# Side-chain substitutions in a minibinder against a TerB family protein

The surface covered by the binder combined exposed hydrophobic side chains on the target's helices with acidic residues, loop backbone and an aromatic patch near the C-terminus. The target was a TerB family tellurite resistance protein from Hymenobacteraceae, possibly a single domain of it, and the binder was a helical protein of 80 residues.

Target sequence: MPKYKLTWEEADAQFLEALLLATGGEGGATLQDVLLMADAIDGTVFTLEEVEQALEKLVAIDYVSVLKNKLSLSPTFHEANAQVEESTADQEQLLQSLQAQELTEQSIEEARSALKKYKLKNYYQQYQEQFGG

Starting binder sequence: MSEEARELYAEYAQIFARLKQLKRENPDDRELIDEMLDYLRPQFRRVVKAMRDDSDDDLDELFDVLYEAFPFAKALRKAA

The predicted pose of the binder on its target:
Amino acid sequence: MPKYKLTWEEADAQFLEALLLATGGEGGATLQDVLLMADAIDGTVFTLEEVEQALEKLVAIDYVSVLKNKLSLSPTFHEANAQVEESTADQEQLLQSLQAQELTEQSIEEARSALKKYKLKNYYQQYQEQFGG
Amino acid sequence: MSEEARELYAEYAQIFARLKQLKRENPDDRELIDEMLDYLRPQFRRVVKAMRDDSDDDLDELFDVLYEAFPFAKALRKAA
Repeated sequence: MPKYKLTWEEADAQFLEALLLATGGEGGATLQDVLLMADAIDGTVFTLEEVEQALEKLVAIDYVSVLKNKLSLSPTFHEANAQVEESTADQEQLLQSLQAQELTEQSIEEARSALKKYKLKNYYQQYQEQFGG
Repeated sequence: MSEEARELYAEYAQIFARLKQLKRENPDDRELIDEMLDYLRPQFRRVVKAMRDDSDDDLDELFDVLYEAFPFAKALRKAA
């Protein structure tokens, strides 16, 4: 059973925008890079729950993948959002794009399995210890 | 795509990260550091815009702003 409502939230778009900017559109970024980016551009601070839910949903639609400690944007994201990548980042455009994507309990469970080895809690705690406040 | 814009982005990101770390380490200075962070955010947004637009026009100005406001940024660059 899902722990949360399967809808796209403003925090999801904020996280996705921060990831896009932290990677420069290519390569991978650490969670620290993403969390610092969100704060740097508009003072956004995520809770662990917001990060966990955003990651699960974004992996579920194959926008984000994980490898070791790196988060990456997938070809699926780049194909669906090429227009946003060519213009000034706009959280409202990203949220609208996300709202067109379907979330199901099955896709979330598959995303949780894909994230099983990603040490989210540890990375978040390390960030909070160094930069929280 | 400009390597100079990417370097400027890395510099601003490092300064921002260091200021947040200093805030964590120095709670008595929290208000002062928050003012520095608030000053830095609009400049960082300009750097992000320059990087996404692949524009070199503002980069020298943005470097000058960073180093005049935060001279310790040069020391952080050496540590990287």

The binder's first helix lay against target Met37, Asp39, Ala40 and the C-terminal patch around Phe131. Its second helix covered target Leu21, Met37 and the stretch from Asp39 to Gly43. Every structure and every effect on binding described here was computed from modelled interfaces, and none was measured. Each design was compared with the baseline, the best design up to that point.

## Design 1: Arg24Lys

Binder Arg24, on the first helix, hydrogen-bonded to the backbone of target Glu129 and lay against Glu129 and Gln130. Lysine left predicted affinity essentially unchanged, and the baseline stood. It still touched Glu129 but bonded to the Gly132 backbone, suggesting that one flexible cation could stand in for another here.

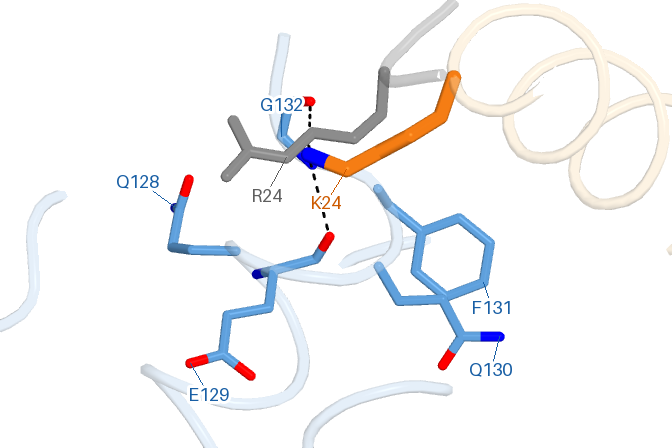
Arg24Lys near target Glu129, Gln130 and Gly132, with the old side chain gray, the new one orange and target residues blue. Only one of the repeated predictions is pictured each time, with dashes for its possible hydrogen bonds; some don't hold up in repeat predictions, and the text doesn't count them.

## Design 2: Lys20Trp

Lys20, also on the first helix, formed a salt bridge with target Asp39, hydrogen-bonded to Tyr127 and touched Phe131. The calculation disfavored tryptophan and gave no dependable placement for the binder. A bulky, neutral ring could not pair with the Asp39 carboxylate, which probably outweighed anything it offered the neighboring aromatics.

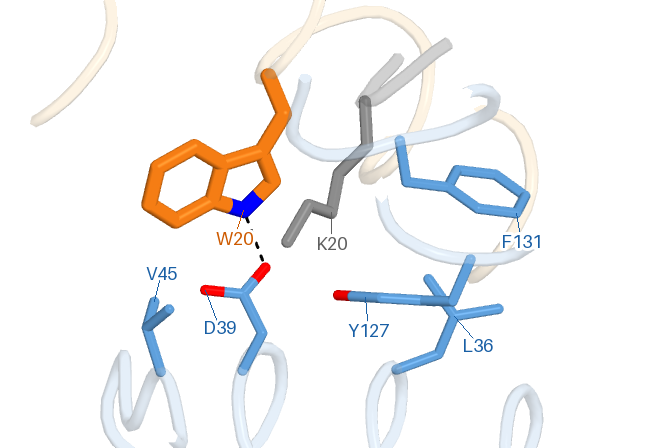
Lys20Trp among target Asp39, Tyr127 and Phe131.

## Design 3: Phe16Glu

Phe16 projected from the first helix onto target Asp39 and Ala40. Glutamate was predicted to diminish binding, and the docking became uncertain. The likely cost was losing nonpolar cover over Ala40, perhaps compounded by placing an acid beside Asp39.

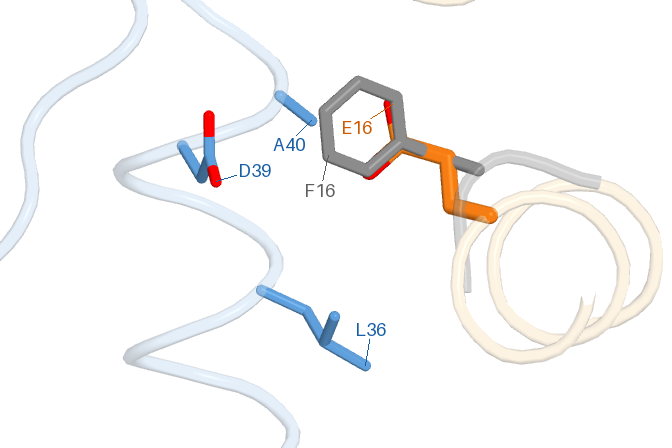
Phe16Glu near target Leu36, Asp39 and Ala40, with the variant laid onto the baseline pose.

## Design 4: Arg41Gln

On the second helix, Arg41 engaged target Asp39 through both a salt bridge and a backbone hydrogen bond, and it touched Asp42 and Gly43. Predicted affinity decreased with glutamine. No reliable arrangement emerged, but a shorter, neutral side chain was plausibly a poorer partner for this acidic stretch and its carbonyl oxygens.

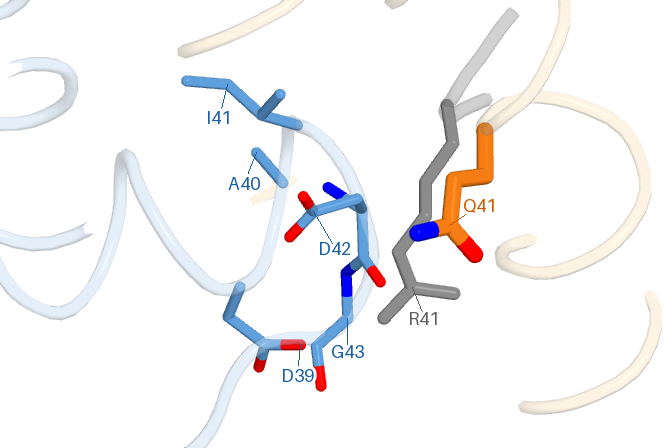
Arg41Gln beside target residues Asp39 through Gly43.

## Design 5: Phe16Leu + Arg45Lys

Phe16 covered target Asp39 and Ala40, while second-helix Arg45 rested on Ile41 and hydrogen-bonded to its backbone. The pair scored below the baseline, with the binder's position unresolved. Retaining hydrophobicity at one site and charge at the other was not enough. Side-chain shape may have mattered, though neither substitution could be blamed individually.

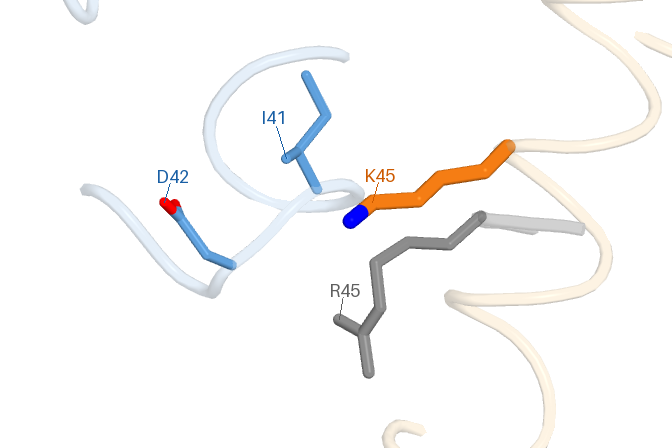
The Arg45Lys substitution beside target Ile41 and Asp42.

## Design 6: Gln21Glu

Gln21, on the first helix, touched target Phe131. Glutamate scored level with the baseline and was not adopted. It kept that contact and also lay against Gln130, forming a hydrogen bond to it. The similar size probably preserved the fit, but the added bond brought no predicted benefit.

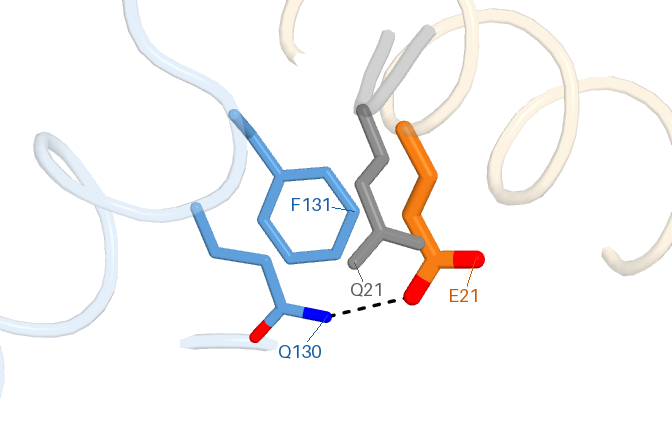
Gln21Glu beside target Gln130 and Phe131.

## Design 7: Phe16Asn

The ring that lay over target Asp39 and Ala40 was replaced with a small amide. This design was disfavored by the calculation and could not be placed with certainty. Since neutral asparagine also fell short, charge repulsion was unlikely to be the whole explanation for glutamate. Both removed a broad hydrophobic surface.

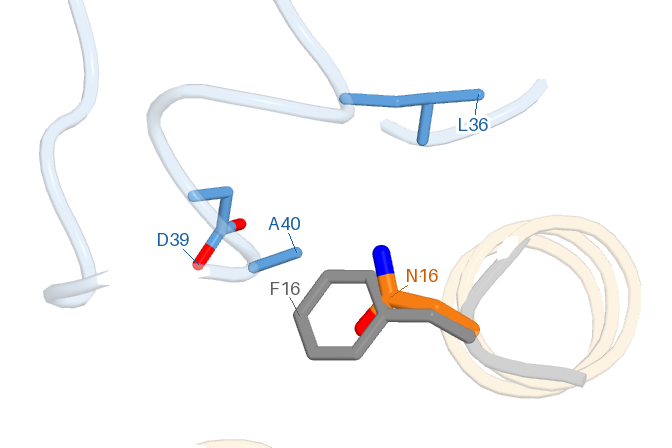
Phe16Asn near target Leu36, Asp39 and Ala40, with the variant superposed on the baseline pose.

## Design 8: Arg45Glu

Arg45, which bonded to the backbone of target Ile41, was here changed on its own. Predicted affinity decreased, and the modelled complex was unreliable. Glutamate could not donate a hydrogen bond to a backbone carbonyl, and its charge probably sat poorly near target Asp42.

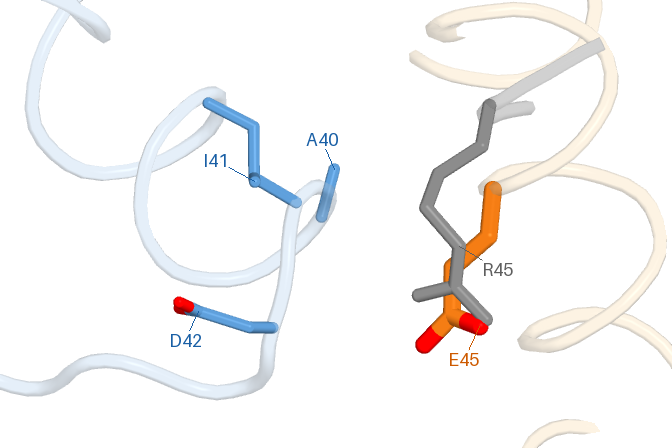
Arg45Glu beside target Ala40, Ile41 and Asp42.

## Design 9: Arg41Pro

Arg41 supplied a salt bridge and a backbone hydrogen bond to target Asp39. The proline variant scored below the baseline and had no well-defined binding mode. Like glutamine, proline lacked arginine's reach and charge, and it may also have distorted the second helix.

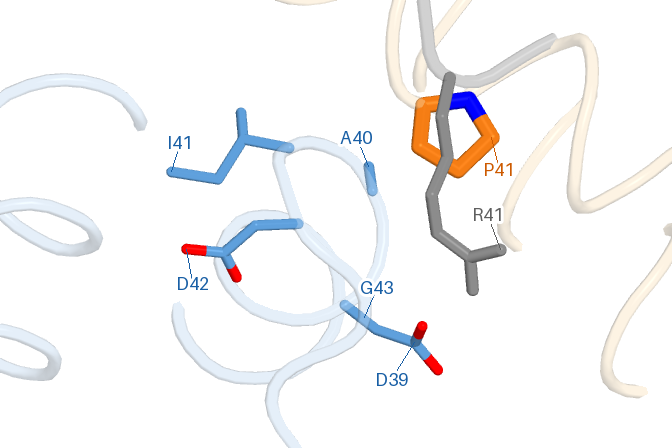
Arg41Pro near target Asp39 through Gly43, with the variant laid onto the baseline pose.

## Design 10: Phe16Glu + Gln21Ile

Both positions lay on the first helix, Phe16 against target Asp39 and Ala40, and Gln21 against Phe131. Together the substitutions were predicted to diminish binding, leaving the docking in doubt. Phe16Glu had already been disfavored alone and could account for the result. Isoleucine did not rescue it, but its own effect remained unknown.

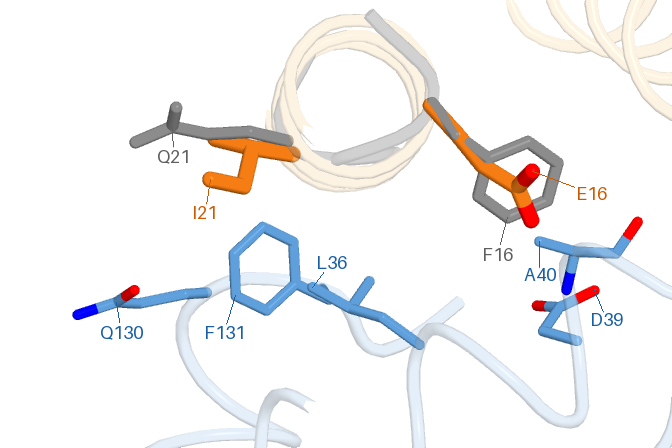
Phe16Glu + Gln21Ile near target Asp39, Ala40, Gln130 and Phe131, with the variant superposed on the baseline pose.

## Design 11: Leu37Lys

Binder Leu37, on the second helix, had no persistent contact with the target. Lysine was predicted to boost binding, and this design became the baseline. Lys37 formed a salt bridge with target Asp39, so the gain probably came from putting an idle position to work on that carboxylate.

Its neighbors adjusted. Binder Arg41 gave up its Asp39 salt bridge and its Gly43 contact but gained a hydrogen bond to the Ala40 backbone. Phe16 lost touch with target Asp39, while Lys20 settled against Tyr127 and Arg24 against Phe131.

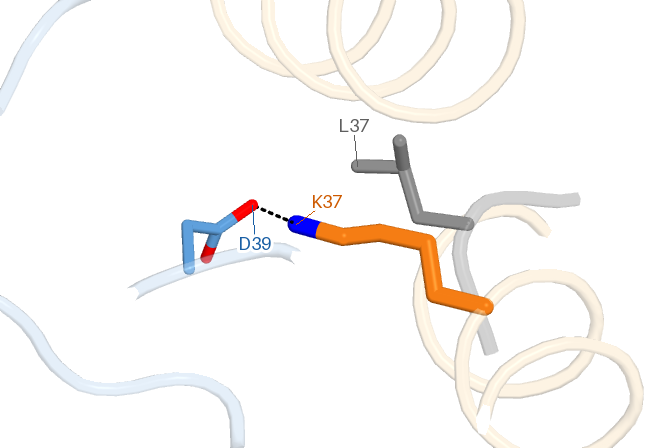
Leu37Lys beside target Asp39.

## Design 12: Lys20Arg + Arg45Lys

In the new baseline, Lys20 paired with target Asp39, lay against Tyr127 and Phe131, and bonded to the Gly133 backbone. Arg45 bonded to the Ile41 backbone. Exchanging the two residue types decreased predicted affinity sharply, and no trustworthy complex was obtained. Charge was conserved, so the geometry of the charged groups probably mattered at one or both sites.

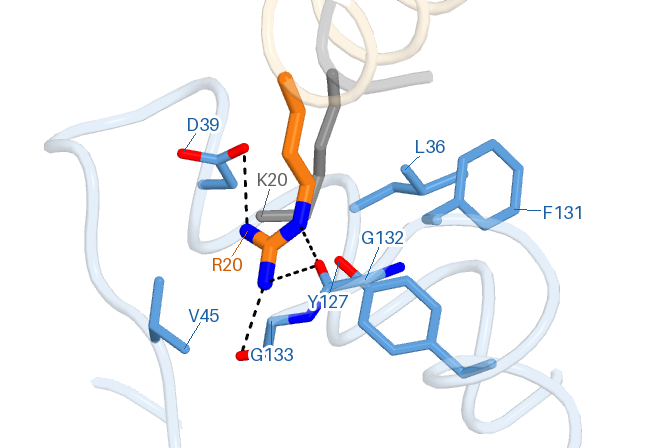
The Lys20Arg substitution among target Asp39, Tyr127, Phe131 and Gly133.

## Design 13: Phe44Trp

Phe44, on the second helix, sat against the hydrophobic patch formed by target Met37, Ala40 and Ile41. Tryptophan scored far below the baseline, with the binder's placement uncertain. The larger indole may have been too bulky for a site that phenylalanine already filled.

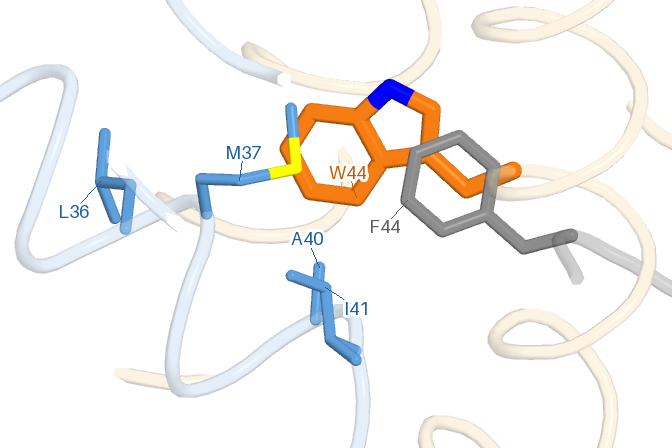
Phe44Trp against target Met37, Ala40 and Ile41.

## Design 14: Arg45Val + Arg52Trp

Arg45 bonded to the backbone of target Ile41. Farther along the second helix, Arg52 now formed a salt bridge with Glu17 and touched Thr88. The calculation strongly disfavored the pair and did not settle on a binding mode. Neither hydrophobic replacement could reproduce arginine's polar interactions, a likely cause, although their separate costs were unknown.

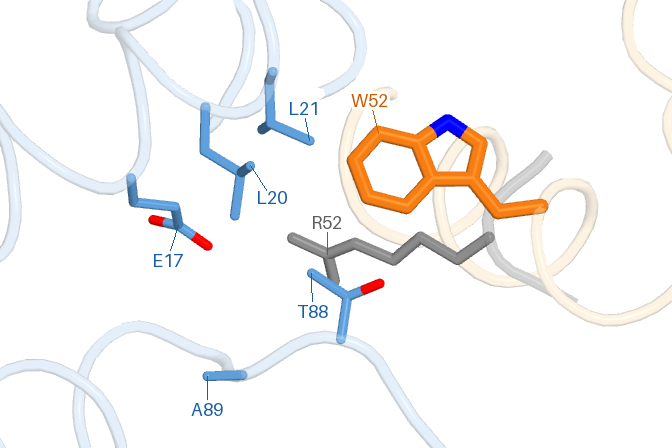
The Arg52Trp substitution near target Glu17, Leu21 and Thr88, with the variant laid onto the baseline pose.

## Design 15: Arg24Ser

In this baseline, Arg24 bonded to the backbone of target Glu129 and touched Phe131 and Gly132. Predicted affinity increased with serine, which was carried forward alongside Lys37. Ser24 kept only the Phe131 contact, so the backbone bond was evidently dispensable. A small residue may have accommodated the target's C-terminus more easily than arginine or lysine, both long and flexible.

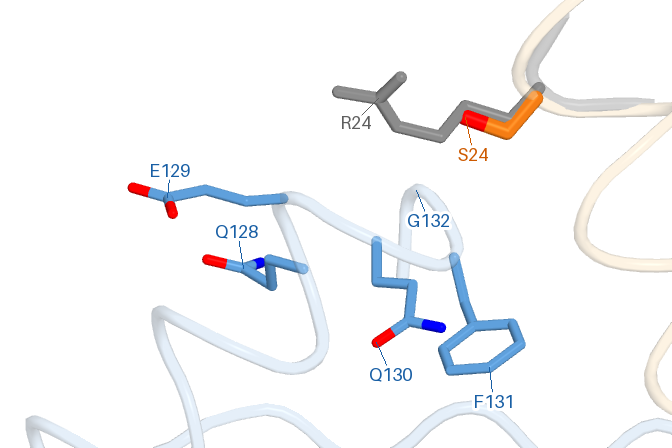
Arg24Ser near target Glu129, Phe131 and Gly132.

## Design 16: Met1Phe

Met1, at the binder's N-terminus, made no lasting contact with the target. Phenylalanine scored below the baseline and was dropped. It too stayed clear of the target, while binder Val48 gained a contact with target Ile41. These contacts did not explain the decline.

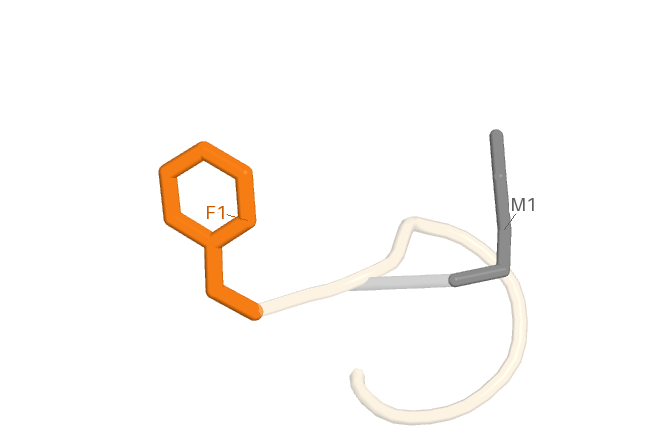
Met1Phe with the old binder laid onto the new pose and no target residue close enough to draw.

## Design 17: Tyr9Leu + Lys23Arg

On the first helix, Tyr9 hydrogen-bonded to the backbone of target Leu21 and lay against Met37, whereas Lys23 had no regular target partner. The calculation favored the combination, and it became the baseline. Leu9 only grazed Leu21 and Met37, and Arg23 remained out of contact. A smaller nonpolar residue may have suited that hydrophobic surface, or arginine may have stabilized the helix, but neither substitution was tested alone.

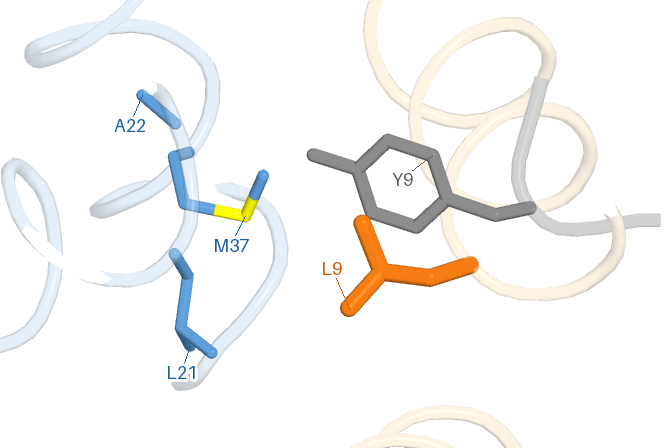
The Tyr9Leu substitution near target Leu21, Ala22 and Met37.

## Design 18: Met1Phe

Met1, still without a consistent target contact, was changed in the baseline containing Leu9 and Arg23. Phenylalanine was again predicted to diminish binding and was not kept. This time it brushed target Gly24, a marginal contact that offered no clear reason for the loss.

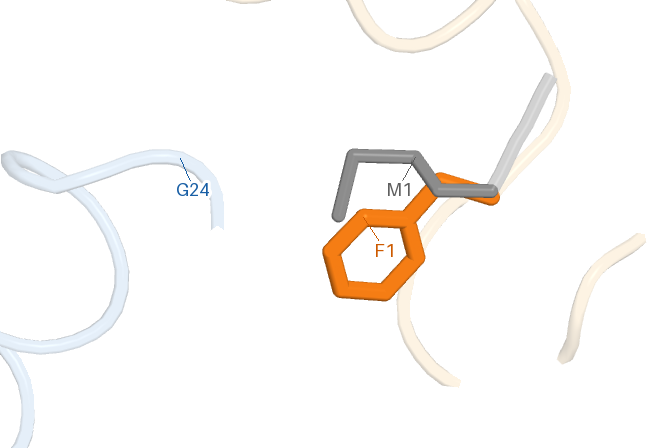
Met1Phe near target Gly24.

## The resulting binder

Design 17 was the best overall, carrying Tyr9Leu + Lys23Arg + Arg24Ser + Leu37Lys. It scored far above the starting design, and its interface was predicted with confidence.

Final binder sequence: MSEEARELLAEYAQIFARLKQLRSENPDDRELIDEMKDYLRPQFRRVVKAMRDDSDDDLDELFDVLYEAFPFAKALRKAA

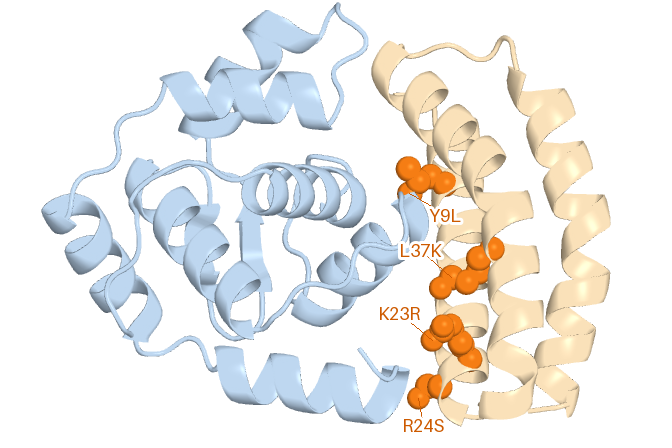
The final complex, with the target pale blue, the binder pale orange and side chains that differ from the start shown as orange spheres.

## What the predictions favored on this surface

The predictions favored positive charge around target Asp39. Binder Lys20 and Lys37 both paired with it, and Lys20 also reached Tyr127, Phe131 and the Gly133 backbone. Arginine was preferred at binder positions 41 and 45, where it bonded to the backbone of target Asp39, Ala40 and Ile41. Binder Arg52 added a salt bridge to target Glu17 and a bond to the Ala89 backbone, although it was never changed alone.

The hydrophobic center suited phenylalanine at binder position 16, over target Ala40, and at position 44, against Met37, Ala40 and Ile41. Binder Val48 on target Leu21, Ala17 on Leu36 and Arg6 on Gly24 extended the interface but went untested. Beside target Phe131, the calculation favored a small serine at binder position 24 and accepted glutamine or glutamate at 21. Leu9 and Arg23 were supported only as a pair.

The changes to avoid, by these predictions, were polar residues at binder position 16, tryptophan at 20 or 44, glutamine or proline at 41, an acid at 45 and phenylalanine at the N-terminus. Even conservative substitutions were disfavored when made in pairs at the center of the site. The predicted gains came from keeping that center intact, bringing another cation to target Asp39 and adjusting the edges.